Mutating a minibinder against the chemotaxis protein CheW

The starting design is a 69-residue, three-helix minibinder that lies against CheW from Burkholderiales, mainly along its third helix. All structures and binding effects described here come from computation, not measurement.

Starting design: SMTRKELKQYVKDLAEEAIKLVYEIYGKNSEEAKDYRKKIKIFDSDDISLGFKQFFLVILVPNLKKIKQ

Target: MIASSIASASRGHSQPAREDDGSPLHQFLCFALGLEPCAVRIDLVREILEVGHMTPLPLMPAFVRGVMNLRGVVVPVIDLGARLGLPATVIGRRTCIVIVDVCLPDDGGTQTLGVLVDAVQEVINIAERDLEPVPRLGTRIDAAHLRSMVRHRQQATPELDLAAILDPQRLVGLIGEHRQHAQPPH

Computed backbone of the complex, before any changes:
């Protein structure tokens, strides 16, 4: 009876949700990076897959886990937590690859990528009033990687800016430096 | 924004820089250089887009520079 399938985030179900007063509802996929709950807008998500075969690439930083074959197309797989400075993801029972389309600024095109996450949690519908700006202080994930804070069930969940996080030009700016925003944790 | 021709040249320039760095770090005849050459031939296939090659090379070149120093 309880569906345990992760396939509920189908792109074919993207009718706009609205409140009773006609205000838009914003839809997010919630997932875990280690112990950190995170969210992305559902319209970026193409599908959610169990972790399958990945071909590692030589001489890449640890957050580039390799490539996979997605129905005949080669896509990169990025360890999203490791990209954000968290420990490298250990593949386990709940580990997923979330296939996303992001619009990268330099070529104006959409890139399909896989992001490795520790667990997919749920899809939520959020009223505009429950989207809050990124606070100036106190975020566990660097504010440069966030679009908003999503208030849900009396908790504030960071909305990740995947286009910024996955932009290779931003990666160039960070690779040769000690991260100044890597404050003592927690 | 780049034209397709400009992007192709940019990707080619990055690939040339990457192989030079691999040779400087490991040596032309090292197992690391041999493995790299074998694997970058996969990027010559029609199944891999120019934007994908750019994505990997833009990450790879700075990582090689970090390994070098």
């Amino acid at each position: 009876m309880i569906a345990s399938s992760i396939a509920s985030a189908s792109r074919g179900h993207s009718q706009p949700a609205r409140e009773d007063d006609g205000s838009p509802l914003h839809q997010f996929l919630c997932f875990a990076l280690g112990l950190e709950p995170c969210a992305v807008r559902i319209d970026l998500v193409r599908e959610i897959l169990e972790v399958g075969h990945m071909t590692p690439l030589p001489l890449m930083p640890a957050f580039v886990r390799g490539v996979m074959n997605l129905r005949g197309v080669v896509v990169p797989v990025i360890d999203l937590g490791a990209r954000l400075g968290l420990p490298a993801t250990v593949i386990g029972r709940r580990t997923c690859i979330v296939i996303v389309d992001v619009c990268l600024p330099d070529d104006g095109g959409t890139q399909t990528l896989g992001v490795l996450v520790d667990a997919v949690q749920e899809v939520i519908n959020i009223a505009e009033r429950d989207l809050e700006p990124v606070p100036r202080l106190g975020t566990r994930i660097d504010a440069a990687h966030l679009r908003s804070m999503v208030r849900h069930r009396q908790q504030a969940t960071p909305e990740l800016d995947l286009a910024a996080i996955l932009d290779p030009q931003r990666l160039v700016g960070l690779i040769g430096e000690h991260r100044q925003h890597a404050q003592p944790p927690h | 924004s780049m034209t397709r021709k400009e992007l192709k040249q940019y990707v080619k320039d990055l690939a040339e820089e990457a192989i030079k760095l691999v040779y400087e770090i490991y040596g032309k005849n090292s197992e690391e250089a041999k493995d790299y050459r074998k694997k970058i031939k996969i990027f010559d296939s029609d199944d891999i887009s120019l934007g994908f090659k750019q994505f990997f090379l833009v990450i790879l070149v700075p990582n090689l520079k970090k390994i070098k120093q």

The interface is mostly hydrophobic. From the binder's third helix, Phe52 and Phe55 reach the target's strands around Pro76, while Phe56, Ile59 and Leu60 cover a target loop running through Leu57, Leu59 and Met60. The first two helices also touch that loop.

The first design puts tryptophan in place of Met2 and isoleucine in place of Phe52. Met2, near the binder's amino terminus, only grazes target Asp106, while Phe52 rests on target Val67, Val74 and Pro76. Against the target, the pair is predicted to make for a worse binder, so the start remains the running best. The variant cannot be placed reliably on CheW. Losing the aromatic ring may cost packing, but either mutation could be responsible.

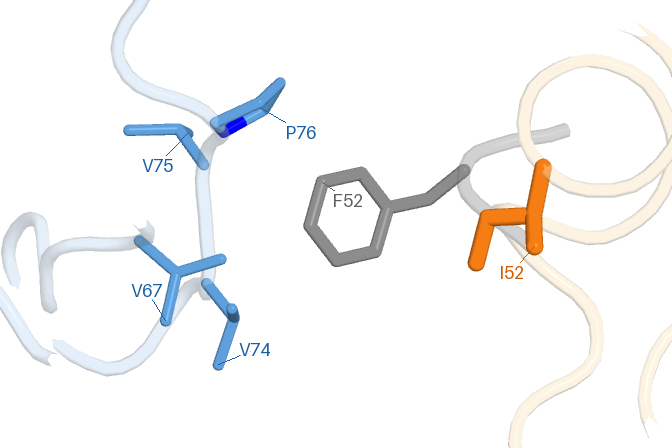
Isoleucine (orange) in place of Phe52 (gray), laid onto the earlier pose, with target Val67, Val74 and Pro76 (blue). Only one of the repeated predictions is pictured each time, with dashes for its possible hydrogen bonds; the description keeps to bonds found in a majority of the models.

Next comes tyrosine in place of Asp35, a second-helix residue that brushes target Pro58. Once this mutation is made, the binder is expected to grip the target more loosely than the running best does, and Asp35 stays. No dependable pose emerges, so there are no contacts to explain the loss.

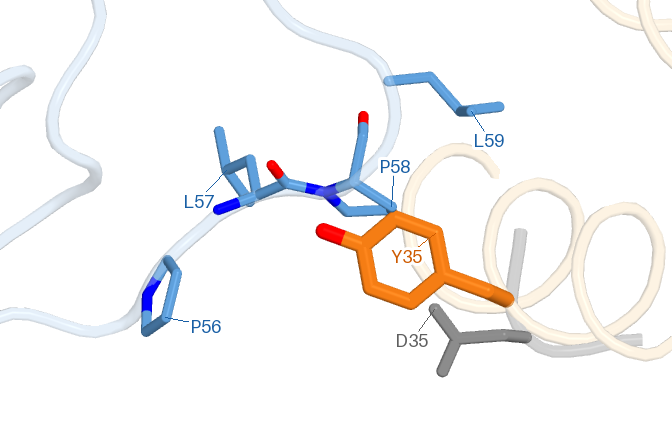
Tyrosine in place of Asp35, laid onto the earlier pose, with target Pro56 through Leu59.

On the third helix, a design puts tryptophan in place of Phe55 and glutamine in place of Val58. Phe55 lies against target Pro76, Ile78, Leu113 and Pro168, and Val58 also meets that last proline. Under these mutations, the modelled interface becomes stronger, and both carry forward. Trp55 keeps the old ring's partners, adds target Val64, Leu104 and Leu171, and hydrogen bonds to the backbone of target Leu166. Gln58 stays on target Pro168. The larger ring, with its NH donor, is the likelier source of the gain, though this design does not isolate it.

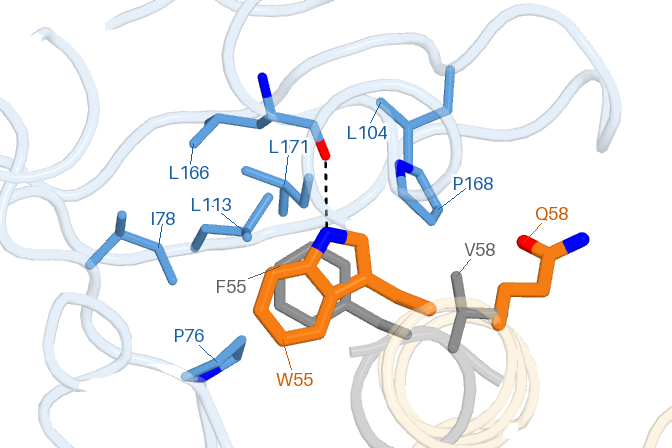
Tryptophan in place of Phe55 and glutamine in place of Val58, with target Pro76, Leu113, Leu166 and Pro168.

The next design has asparagine in place of Tyr26 and tryptophan in place of Ile67. Tyr26, on the first helix, skims target Leu59, and Ile67, at the end of the third, has no lasting contact. This variant loses predicted affinity and is dropped. Asn26 holds no target partner, while Trp67 reaches target Arg179 and Pro185. Contacts so near the target's tail may be worth little, or removing the tyrosine may disturb the binder's own packing.

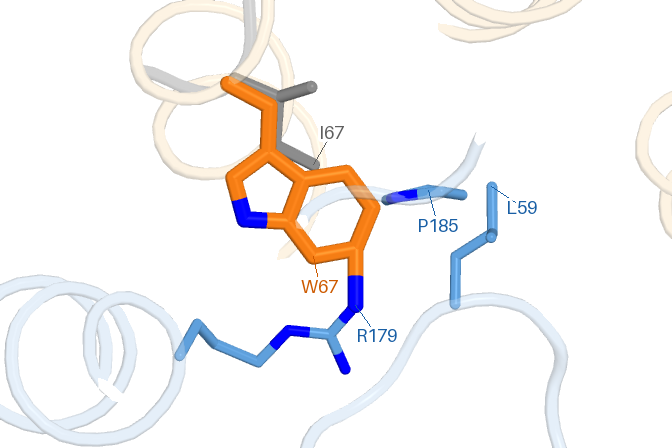
Tryptophan in place of Ile67, with target Leu59, Arg179 and Pro185.

Tryptophan now goes in place of Phe52, which in the running best touches target Leu57, Val67 and Pro76 and makes a backbone hydrogen bond to target Gln111. This mutation makes for a far better binder in the prediction, and it joins the running best. The pose shifts, and Trp52 settles among target Ile78, Gln111, Leu113, Leu166, Pro168 and Leu171. Much of that patch previously held Trp55, which now leaves target Pro76 and Ile78 and lies by target Pro61, Phe63 and Val172. Binder Arg4 also gains a salt bridge to target Asp107, and Ser45 meets target Val74. The broad indole probably anchors the helix in a position that covers the hydrophobic surface better.

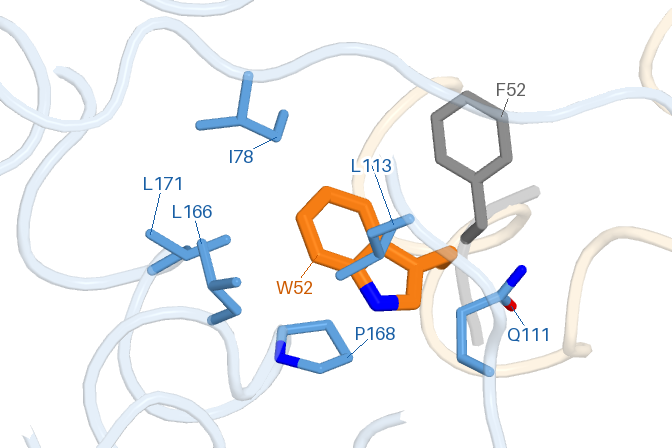
Tryptophan in place of Phe52, the old binder laid onto the new pose, with target Ile78, Gln111, Leu113, Leu166, Pro168 and Leu171.

Another design puts phenylalanine in place of Trp55 and threonine in place of Ile59. Trp55 contacts target Pro61, Phe63, Val64, Pro168, Leu171 and Val172, with a hydrogen bond to that leucine's backbone. Ile59 touches target Met60, Pro61 and Ile175. With both mutations made, the binder is expected to grip more tightly than the running best does, and it takes over that role. Phe55 gives up the hydrogen bond and target Pro168 but picks up target Ile175, which the smaller Thr59 no longer touches. Binder Gln54 gains target Val172. Phenylalanine may fit the shifted site better, but the two mutations cannot be credited separately.

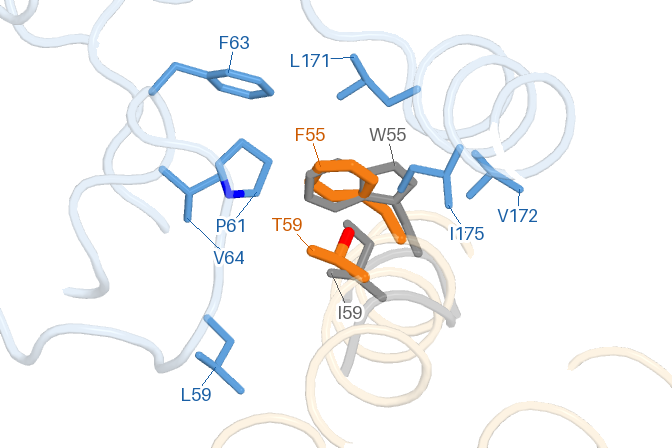
Phenylalanine in place of Trp55 and threonine in place of Ile59, with target Pro61, Phe63, Val64, Leu171, Val172 and Ile175.

Isoleucine in place of Phe55 is then paired with tryptophan in place of Ile67. Phe55 spans the target's loop at Pro61, Phe63 and Val64 and its helix at Leu171, Val172 and Ile175. Ile67 now rests on target Leu59. Under this pair, the computed interface weakens, and neither mutation is kept. Ile55 touches only the target helix, while Trp67 trades target Leu59 for Pro185. Binder Tyr36 also loses that leucine. A short, branched side chain seems unable to bridge loop and helix, although Trp67 may share the blame.

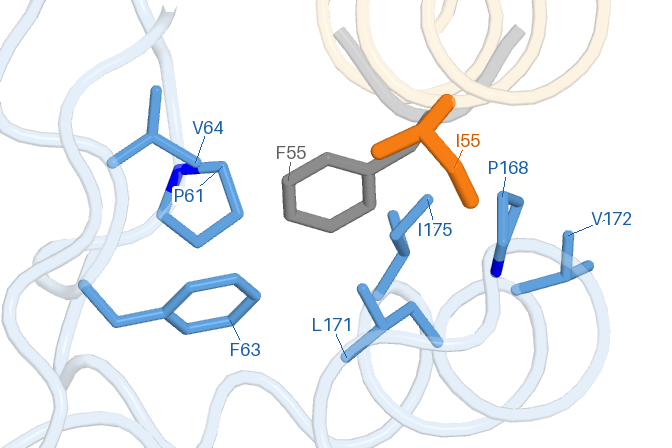
Isoleucine in place of Phe55, with target Pro61, Phe63, Val64, Leu171, Val172 and Ile175.

The following design has glutamate in place of Phe56, a third-helix residue seated on target Leu57, Met60 and Pro76. The variant loses a great deal of predicted affinity, and Phe56 stays. No trustworthy bound arrangement is found. The likely cost is twofold: the ring's packing disappears, and a charged group would have to shed water against nonpolar side chains that cannot compensate it.

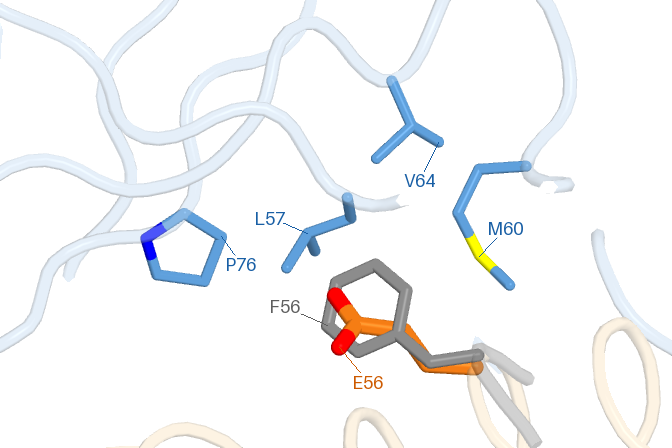
Glutamate in place of Phe56, with target Leu57, Met60, Val64 and Pro76.

Aspartate in place of Asn29, in the loop after the first helix, comes together with tyrosine in place of Asp35. Neither old residue has a stable target contact in the running best. The pair makes for an essentially unchanged binder by prediction and is not carried forward. Asp29 stays off the target. Tyr35 reaches target Pro58 as binder Leu60 loses it, which suggests an even exchange.

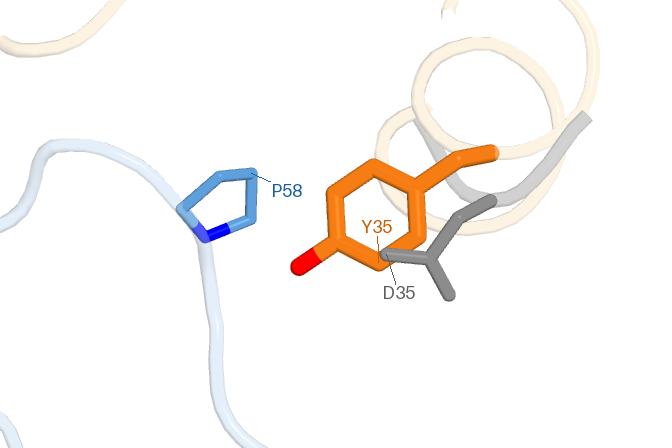
Tyrosine in place of Asp35, with target Pro58.

Tyrosine in place of Asp35 is next combined with valine in place of Gln58. Asp35 has no regular partner, and Gln58 only skirts target Val172, Ile175 and Arg179. Once these are made, the binder is expected to grip about as tightly as the running best, which stands. Tyr35 again takes over target Pro58 from Leu60, binder Ile42 gains target Leu57, and Val58 remains marginal. These changes appear too peripheral to matter.

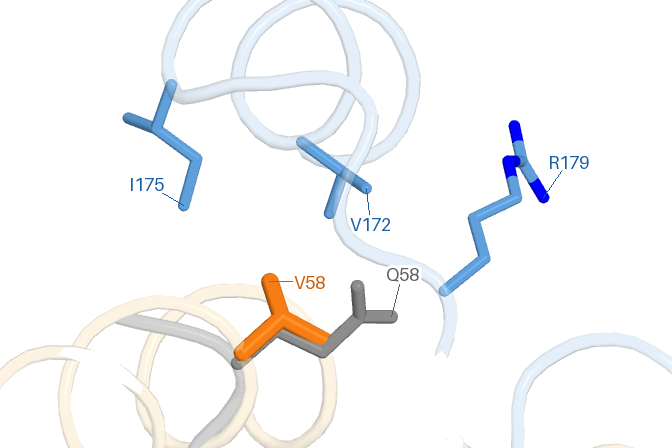
Valine in place of Gln58, with target Val172, Ile175 and Arg179.

Lysine goes in place of Gln54, a third-helix residue that leans on target Val172. Under this mutation, the modelled interface becomes neither stronger nor weaker, and Gln54 is retained. Lys54 has no persistent target contact, so the glutamine's contact probably contributes little.

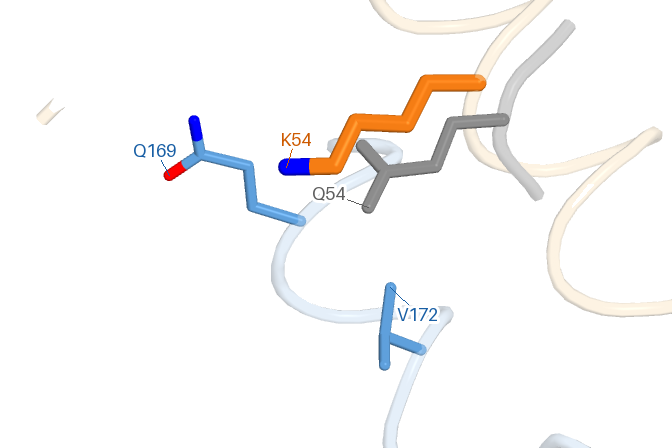
Lysine in place of Gln54, with target Gln169 and Val172.

Valine in place of Gln58 is now tested alone, where the glutamine lightly touches target Val172, Ile175 and Arg179. The variant keeps its predicted affinity, and the running best stays. Val58 grazes the same residues. The position seems indifferent to this choice, which hints that Trp55 drove the earlier joint gain, although that was in a different pose.

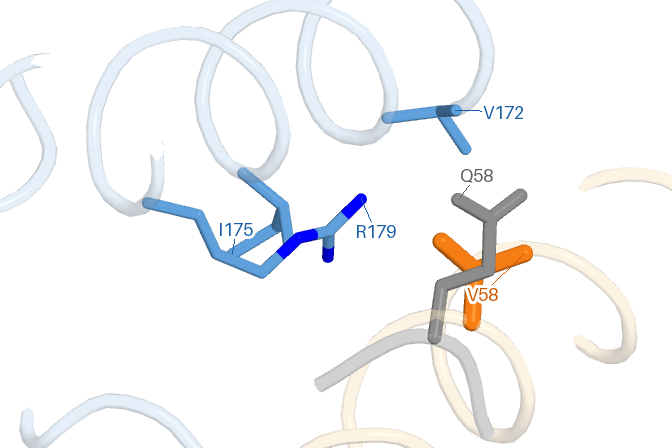
Valine in place of Gln58, beside target Val172, Ile175 and Arg179.

Tyrosine in place of Asp35, which sits clear of the target, is also made alone on the running best. It makes for a binder of much the same computed strength and is not adopted. Target Pro58 once more swaps binder Leu60 for Tyr35, plausibly with no net benefit. The same mutation hurt the starting design, so its effect appears to depend on the surrounding sequence and pose.

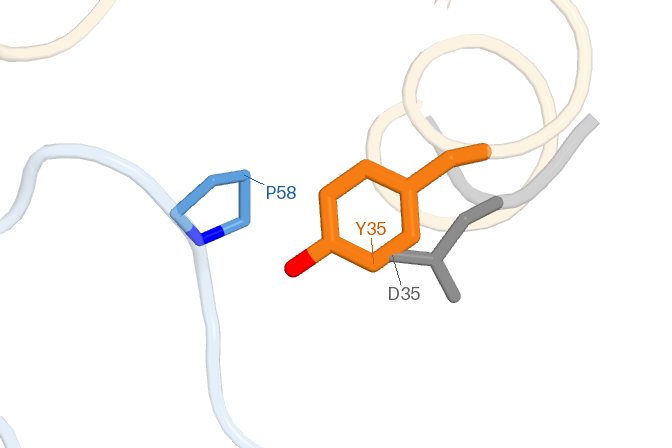
Tyrosine in place of Asp35, beside target Pro58.

A further design carries only aspartate in place of Asn29, a loop residue away from the interface. With it, the binder is predicted to hold the target about as tightly as the running best does, and Asn29 remains. Asp29 finds no partner either, so the added charge presumably faces solvent.

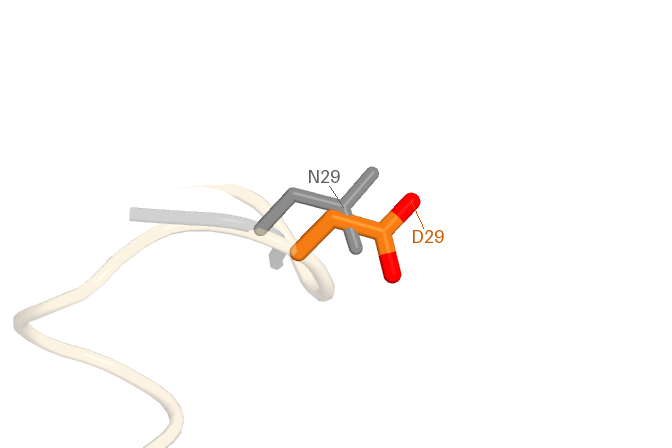
Aspartate in place of Asn29, with no target residue close enough to draw.

Glutamate in place of Lys38 reverses a charge on the second helix, where the lysine has no sustained target contact. The predicted interface is no stronger or weaker for it, and the mutation is left behind. Glu38 also stays off the target, which probably explains the tolerance. Neighbouring Lys39 picks up target Thr55 without evident benefit.

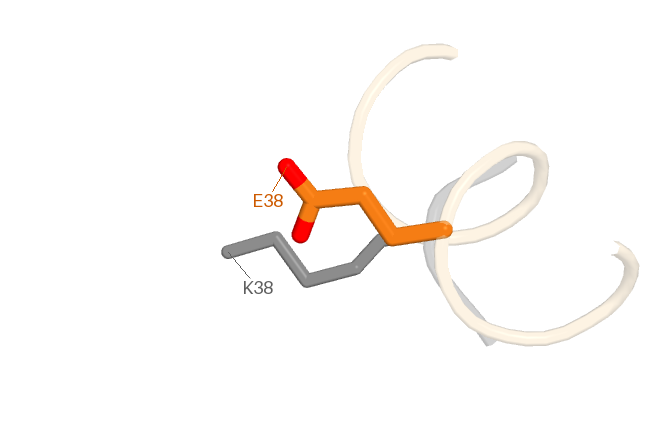
Glutamate in place of Lys38, with no target residue near enough to show.

Next are tyrosine in place of Lys39 and arginine in place of Gln54. Lys39, on the second helix, hydrogen bonds to the backbone of target Pro56 and lies along target Pro58, while Gln54 meets target Val172. The variant keeps its modelled affinity without displacing the running best. Tyr39 retains target Pro58 but not the hydrogen bond, binder Leu60 loses that proline, and Arg54 stays on the valine. The lost contacts may be minor, or the new side chains may offset them.

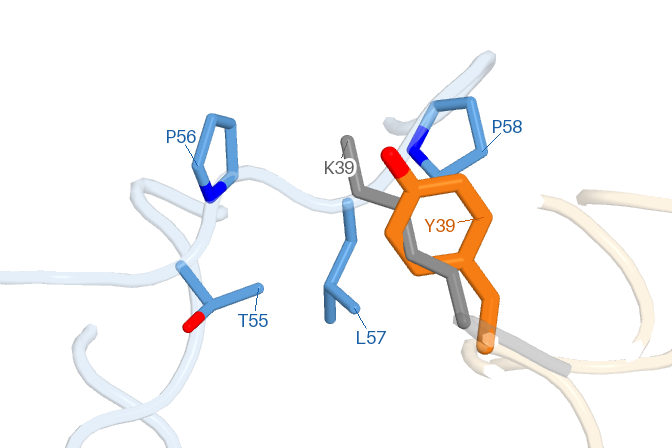
Tyrosine in place of Lys39, with target Thr55 through Pro58.

In the loop before the third helix, a design puts histidine in place of Ser45 and serine in place of Asp47. Both old residues touch target Val74. Asp47 also contacts target Val73, hydrogen bonds to the backbone of target Val74, and bonds through its own backbone to target Gln111. Against the target, the pair is predicted to make for an unchanged binder, and it is not kept. His45 still meets target Val74, and Ser47 loses the packing but preserves the hydrogen bonds, which may be what counts here.

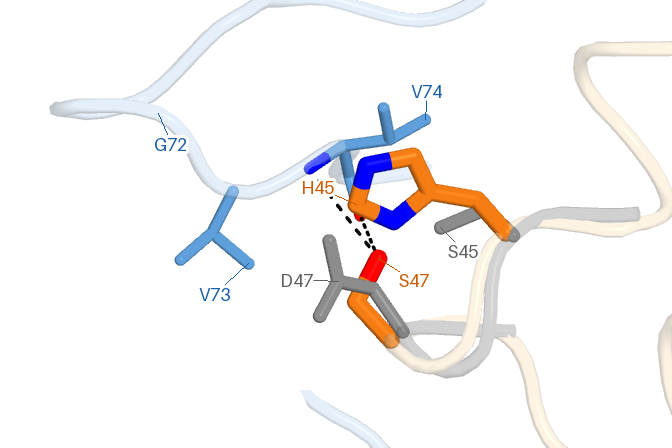
Serine in place of Asp47 and histidine in place of Ser45, with target Gly72, Val73 and Val74.

The best design overall has tryptophan in place of Phe52, glutamine in place of Val58 and threonine in place of Ile59, with position 55 back at phenylalanine. It is predicted to bind far better than the start, and its interface is modelled with confidence.

Final design: SMTRKELKQYVKDLAEEAIKLVYEIYGKNSEEAKDYRKKIKIFDSDDISLGWKQFFLQTLVPNLKKIKQ

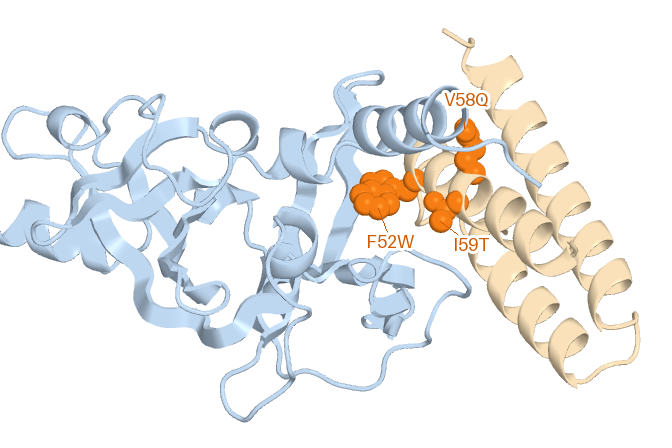
The whole final complex, with the target pale blue, the binder pale orange and the side chains that differ from the start as orange spheres.

Against CheW, the predictions favor a helix that presents aromatic side chains at binder positions 52, 55 and 56. Tryptophan at 52, in the hydrophobic patch around target Ile78, Leu113 and Leu166, gives the clearest gain. Phenylalanine at 56 covers target Leu57, Met60 and Pro76. With Trp52 present, phenylalanine at 55 bridges the target's loop and helix, alongside threonine at 59, though the evidence for both comes from paired mutations.

Around this core, the modelled binder makes hydrogen bonds from positions 47 and 49 to the target's strands and from Asn63 to the backbone of target Leu59, plus a salt bridge from Arg4 to target Asp107. In the final pose, binder positions 29, 35, 38, 39, 45, 47, 54 and 58 tolerate the substitutions tried but gain nothing from them. Above all, the predictions argue against replacing the ring at 56 with a negative charge. More tentatively, they disfavor isoleucine at 52 or 55 and tryptophan at 67, each seen only alongside another mutation.